A glutamate bordering a hydrophobic patch of leucine, methionine and valine marked the largely helical site on the target, a DUF6985 domain-containing protein from Bacteroidales.

Target sequence: MEDKVFGNLTFNHGWIKKEAISLWGKNYNLDIRTSSYPNQEPNEKQREAYKCFKSSISAIDEETQVKLAQFISDDPDSEISGSLEWVMNEFPEHVQPEEILFFQDGSYAIECCTDWNEDGISILINNKEVMIGYSDELLDRKI

Starting nanobody: QVQLQESGGGLVQPGGSLRLSCAASGTSLRNSFMGWYRQAPGKERELVASIALYDRTEYAESVEGRFTISRDNVKNTLYLQMNSLKPEDTAMYYCRDLVKKSWGQGTQVTVSS

Backbone model:
């Protein structure tokens, strides 16, 4: 389908496209996905969230770097140890963003795989509030 | 454009104290990740103290218990309180924004009897 904000989308467990995004000093080709049923186009809250993400990506990059580094540094189960400075410079070798999922309520999450936890990490953004956690706990009940 | 300006360096005797300041503009220190680095002649720059979200602080082992990093969000100024100074603390001290990768110009600290 052709969406007025997202552009060209195909359906596969929601509407999806690929997009090149720079985060944390690296370039990634991410899935951009909307949480949608097959007969529903993306809603206006999802469209506004995507526009806000695109206009705010530099600020999101900066804030998520610090918050993710602190989350990893405080997690006794992570395989990354050291000073917070070292963790911030090192984590992009251990945490890979794969997808940005836009929810019906206008919040969205950057979904990451890690090399120490099979559930992965989500970075949930809702009205400028950034929350980080393991995906199965943080995204419970999101649609 | 982040600008960082250090001050408060100088000459002090062993056992003395100094307080370094770093005035910031073009960025807010409220929720930043900031650090103090030092570089002695012939050595690499090293991180001696950092302060991150929720005032989480970390120190190099060589300065722990003697140095204290802090910030004043109203004045937008980062501080390094240096107590019990030793000759090996002699270095150029730099303020840094660790996310934006911005450096100050540095302030010299010399500890000499």
């Amino acid at each position: 389908m052709e969406d007025k904000v997202f552009g060209n989308l195909t359906f596969n467990h929601g509407w999806i496209k690929k997009e090149a995004i720079s985060l944390w000093g690296k370039n990634y080709n991410l899935d951009i996905r909307t949480s949608s049923y097959p007969n529903q186009e993306p809603n206006e809250k999802q469209r506004e969230a995507y526009k806000c993400f695109k206009s705010s990506i530099s600020a999101i990059d900066e804030e998520t770097q610090v918050k993710l580094a602190q989350f990893i540094s405080d997690d006794p189960d992570s395989e990354i140890s050291g000073s917070l400075e070292w963790v911030m410079n090192e984590f992009p070798e251990h945490v890979q963003p794969e997808e940005i999922l836009f929810f019906q309520d206008g919040s969205y999450a950057i979904e990451c795989c890690t090399d120490w936890n099979e559930d992965g990490i989500s970075i949930l953004i809702n009205n400028k509030e950034v929350m980080i956690g393991y995906s199965d706990e943080l995204l419970d009940r999101k649609i | 454009q982040v600008q960082l300006q250090e001050s408060g360096g100088g000459l002090v005797q062993p056992g003395g104290s100094l307080r370094l300041s770093c005035a910031a503009s073009g960025t807010s220190l409220r929720n930043s990740f900031m650090g103090w680095y030092r570089q002695a002649p012939g050595k690499e720059r090293e991180l001696v103290a950092s302060i991150a979200l929720y005032d989480r602080t970390e120190y190099a082992e060589s300065v722990e218990g003697r140095f204290t990093i802090s910030r004043d969000n109203v004045k937008n100024t980062l501080y390094l309180q240096m107590n019990s100074l030793k000759p090996e603390d002699t270095a150029m001290y730099y303020c840094r924004d660790l996310v934006k990768k911005s450096w100050g110009q540095g302030t010299q600290v010399t500890v000499s009897s």

Every structure and effect on binding described here came from computation, not experiment. Numbering runs sequentially along each chain, not by an antibody scheme. Each candidate carried one mutation of the template, the best nanobody so far.

Lys100Pro replaced a CDR3 lysine that formed a salt bridge with target Glu62. Predicted binding was far weaker, and the nanobody could not be placed reliably. Besides removing the charge, proline restricts the backbone and may have distorted the loop.

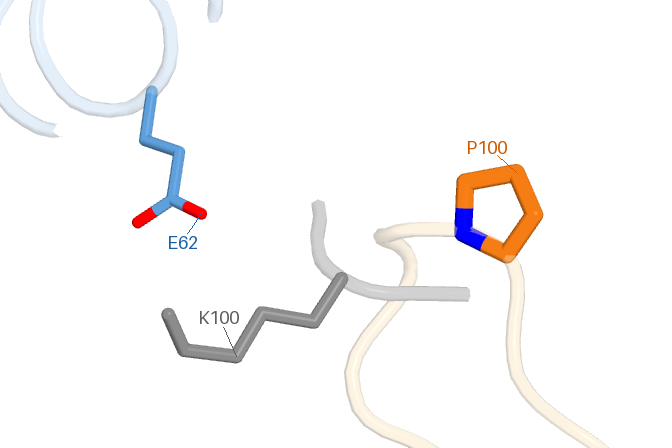
Lys100Pro is overlaid on the earlier pose near Glu62, with the old side chain gray, the new one orange and the target residue blue. Each close-up shows one of several predicted models, with close polar atoms joined by dashes; the discussion ignores those that don't recur across predictions.

Leu53Tyr changed a CDR2 leucine that lay against target Val66, Lys67 and Gln70, its backbone hydrogen-bonded to Gln70. The calculation favored this candidate, which became the template. Tyrosine kept that bond and covered target Glu63, Val66 and Lys67, so its broad ring probably suited the helix surface. Elsewhere, binder Tyr54 gained packing and a hydrogen bond with target Lys67, and binder Arg96 a salt bridge with target Glu85, while binder Arg56 lost its hydrogen bond to target Ser73.

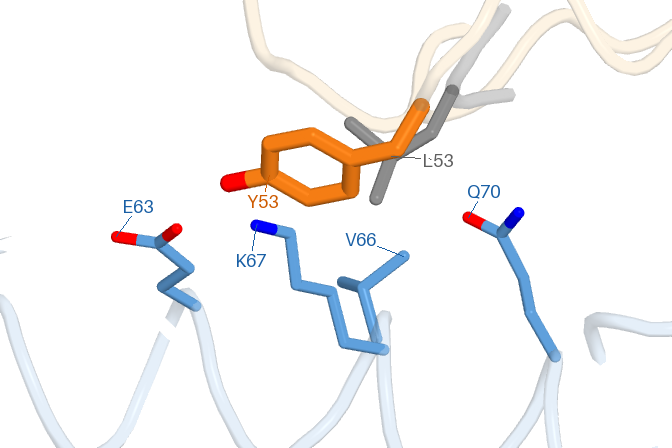
Leu53Tyr is shown with target Glu63, Val66, Lys67 and Gln70.

Phe33Trp enlarged the CDR1 ring nestled among target Val66, Leu84, Glu85 and Met88. The mutation was expected to hurt badly. No dependable complex emerged, suggesting that the indole was too bulky for this patch.

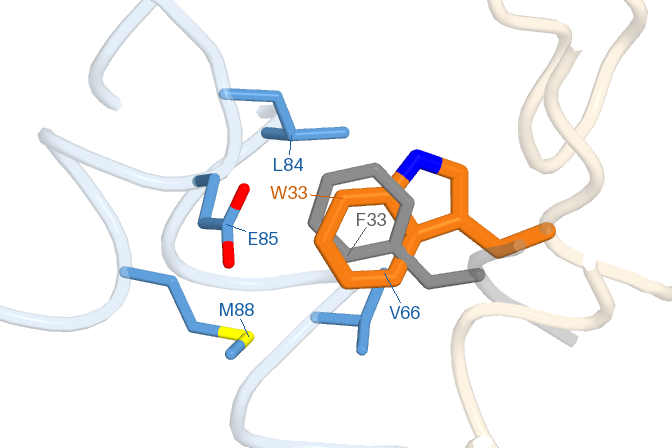
Phe33Trp appears among target Val66, Leu84, Glu85 and Met88.

Ala52Val added two methyl groups to a CDR2 residue that grazed target Val66, Gln70 and Leu84. It was strongly disfavored by the calculation, and the binding orientation became uncertain. Alanine's light contact may have reflected a tight space with no room for branching.

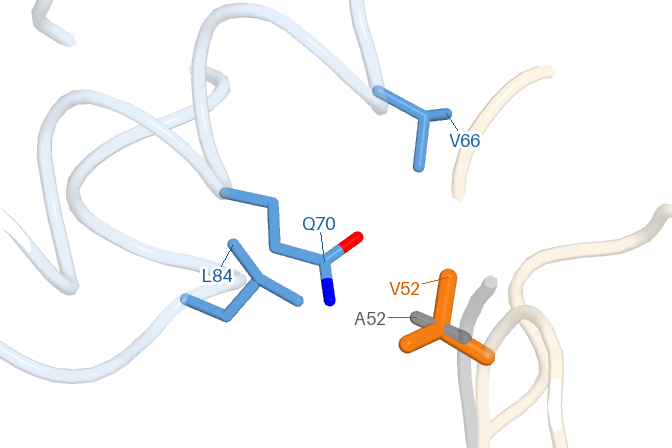
Ala52Val is drawn with target Val66, Gln70 and Leu84.

Tyr53His put a smaller ring where tyrosine met target Glu63, Val66 and Lys67. Predicted binding was much weaker. Histidine kept those contacts and the backbone bond to target Gln70, but binder Tyr54 lost its hold on target Lys67, and binder Arg96 its salt bridge to target Glu85. Tyrosine's value may therefore have lain partly in seating the wider interface.

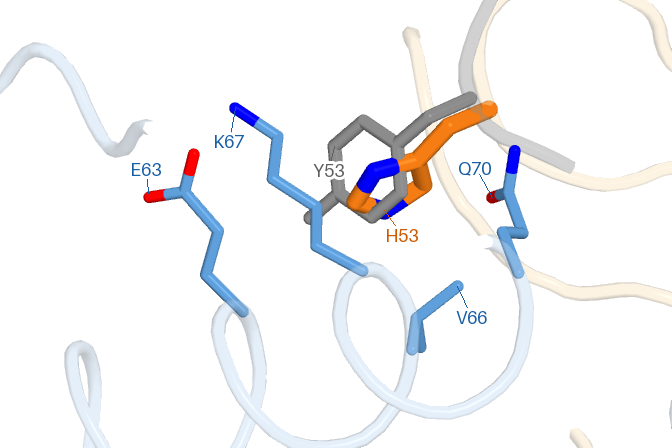
Tyr53His is shown beside target Glu63, Val66, Lys67 and Gln70.

Leu98Ala trimmed a CDR3 side chain resting on target Glu85. Predicted binding was stronger, and the mutation joined the template. Alanine still touched Glu85, so the contacts did not explain the gain; perhaps leucine had crowded the charged group.

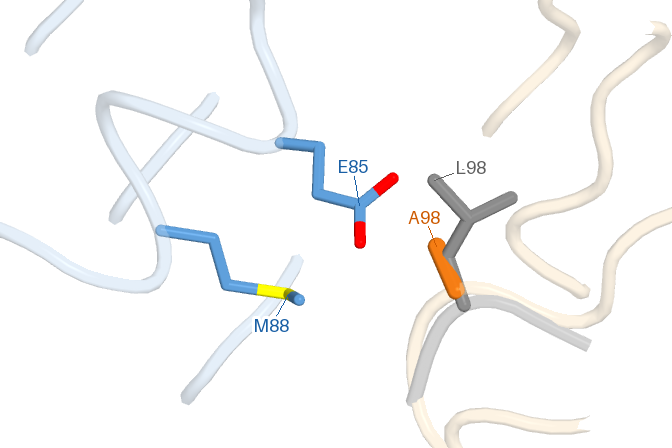
Leu98Ala appears with target Glu85 and Met88.

Glu58Asp shortened a CDR2 side chain that lay along target Ser83 and Leu84 and hydrogen-bonded to the Leu84 backbone. The calculation heavily disfavored it. Aspartate only brushed Leu84, although binder Arg56 now leaned on that residue. With the charge unchanged, lost reach was the likely cause.

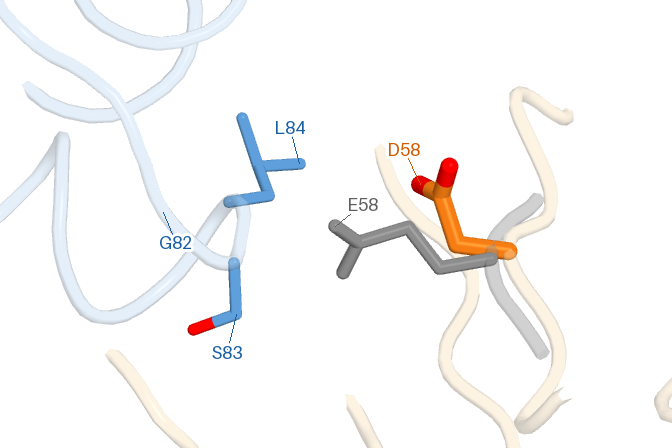
Glu58Asp is drawn near target Gly82, Ser83 and Leu84.

Ala98Val added bulk to the alanine touching target Glu85. Predicted binding was essentially unchanged, and the template kept alanine. Valine made the same contact, while binder Lys101 lost a hydrogen bond to target Asn89. Either residue, being shorter than leucine, apparently fitted.

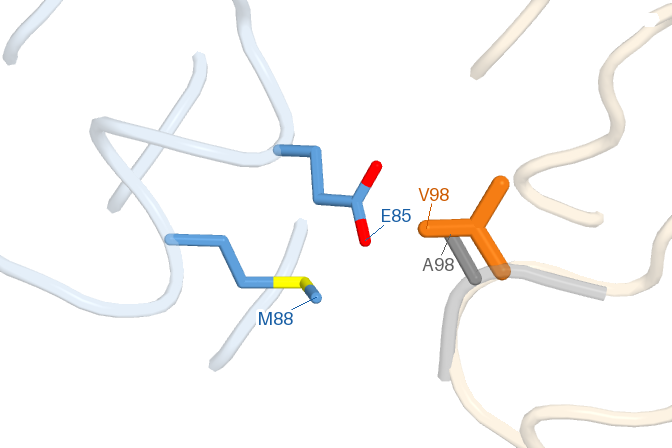
Ala98Val is shown with target Glu85 and Met88.

Leu29Phe altered a CDR1 residue with no consistent target contact. It was expected to help and was carried into the template. Phenylalanine made no lasting contact either, but neighboring binder Arg30 now met target Ala59 and Glu62, forming a salt bridge with Glu62 as binder Lys100 lost its own. The ring may have acted indirectly by reshaping CDR1.

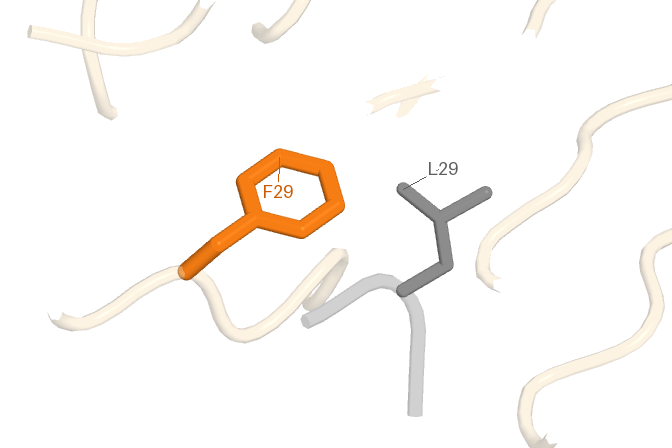
Leu29Phe is shown with the old binder overlaid on the new pose and no target residue near enough to draw.

Lys101Tyr exchanged a CDR3 lysine that only skimmed target Asn89. This candidate was sharply disfavored by the calculation and yielded no trustworthy placement. Such a faint contact could not account for the loss.

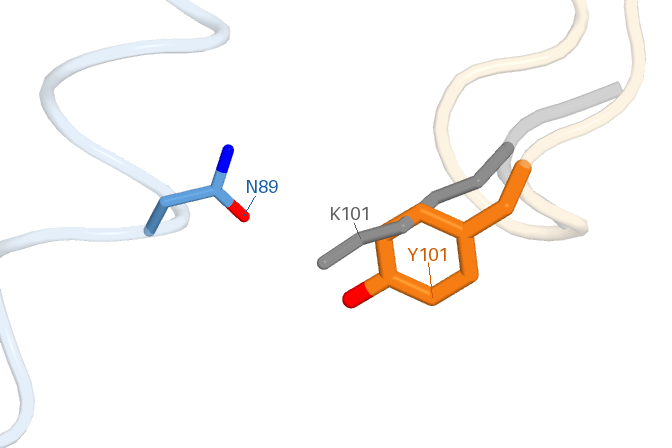
Lys101Tyr is overlaid on the earlier pose beside target Asn89.

Ala52Leu lengthened the alanine that by now rested against target Gln70. Far weaker binding was predicted, with no reliable complex. Taken with the valine result, this suggested that the position lacked space for larger side chains.

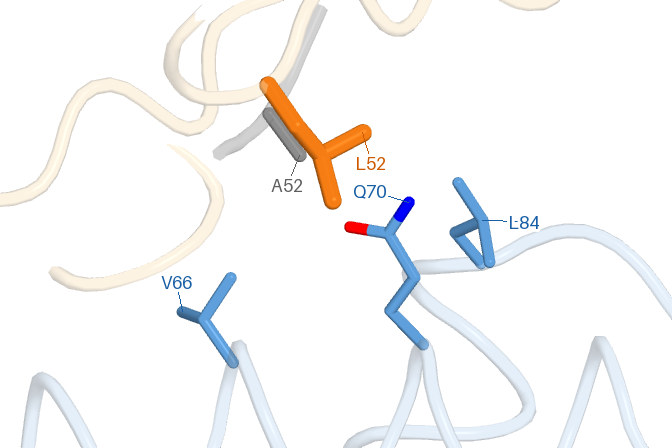
Ala52Leu appears beside target Val66, Gln70 and Leu84.

Lys101Gln put a neutral, polar residue in place of the lysine near target Asn89. It was expected to hurt greatly. The nanobody shifted, leaving glutamine just touching target Asn12; binder Arg30 lost its packing against target Ala59 and Glu62, and binder Ser32 its hydrogen bond to Glu62. Both replacements of Lys101 removed a positive charge, which may have mattered against this acidic target.

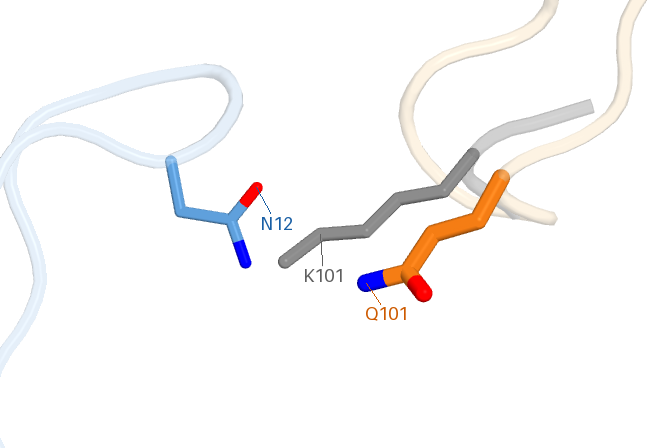
Lys101Gln is shown near target Asn12, with the old binder overlaid on the new pose.

Phe33His introduced a smaller, more polar ring where phenylalanine contacted target Val66, Leu84, Glu85 and Met88. Predicted binding weakened drastically, and no convincing arrangement remained. Alongside the tryptophan result, this implied that the patch needed both the size and the hydrophobicity of phenylalanine.

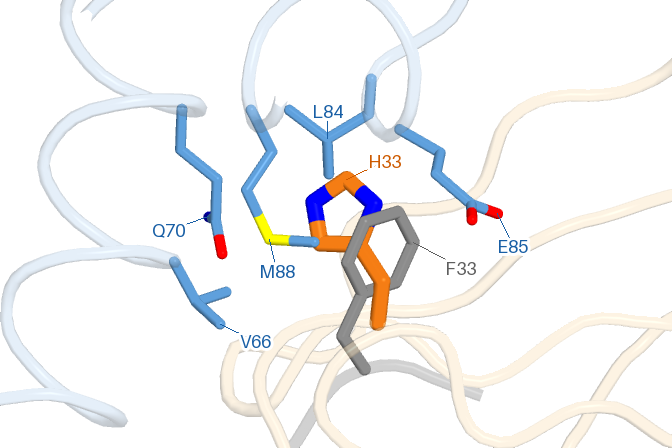
Phe33His is overlaid on the earlier pose among target Val66, Gln70, Leu84, Glu85 and Met88.

Ser32Ala removed the CDR1 hydroxyl that hydrogen-bonded to target Glu62. The calculation was largely indifferent, so serine stayed. Alanine grazed target Val66, and binder Arg30 let go of target Ala59 and Glu62, while binder Lys100 regained its salt bridge to Glu62. One positive partner probably compensated for the other.

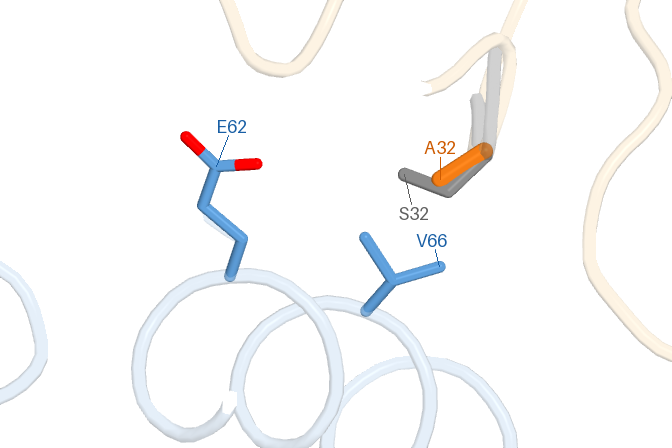
Ser32Ala is drawn with target Glu62 and Val66.

Arg56Gly stripped away a CDR2 side chain that lay across target Gln70 and formed a salt bridge with target Asp74. Predicted binding was far weaker, and the nanobody's placement became doubtful. Losing both interactions, perhaps with added loop flexibility, was the likely reason.

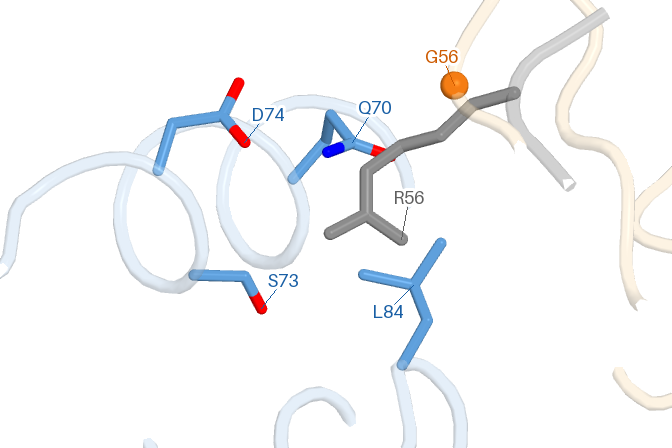
Arg56Gly appears with target Gln70, Ser73, Asp74 and Leu84.

The best design was Leu29Phe+Leu53Tyr+Leu98Ala, with a confidently modelled interface and much stronger predicted binding than the starting nanobody.

Final sequence: QVQLQESGGGLVQPGGSLRLSCAASGTSFRNSFMGWYRQAPGKERELVASIAYYDRTEYAESVEGRFTISRDNVKNTLYLQMNSLKPEDTAMYYCRDAVKKSWGQGTQVTVSS

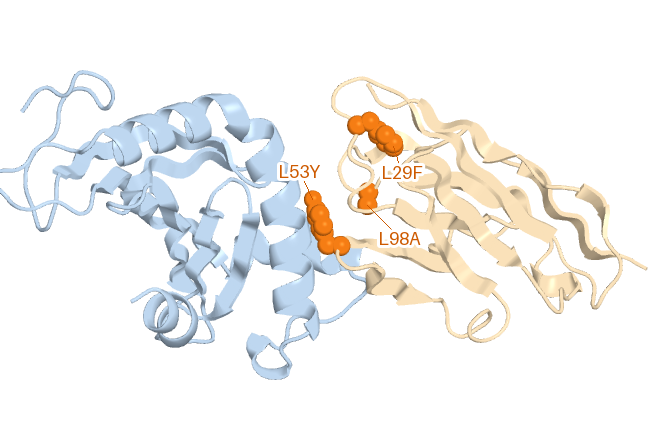
The final complex shows the target in pale blue, the binder in pale orange and the Leu29Phe+Leu53Tyr+Leu98Ala side chains as orange spheres.

Against this target, the predictions favored a closely fitted hydrophobic center: binder Phe33 on target Val66, Leu84 and Met88, a small alanine at binder position 52, and binder Tyr53 and Tyr54 along the helix bearing target Lys67. Around it they favored long, charged side chains, with binder Arg56 reaching target Asp74, binder Glu58 the backbone of target Leu84, and binder Arg30 or Lys100 pairing with target Glu62. Target Glu85 was met by binder Tyr37, Arg96 and a compact alanine or valine at 98. Binder Phe29 and Lys101 were preferred despite little direct contact. The binder changes to avoid, by these predictions, were tryptophan or histidine at 33, bulk at 52, histidine at 53, shortening at 56 or 58, proline at 100 and neutral replacements at 101.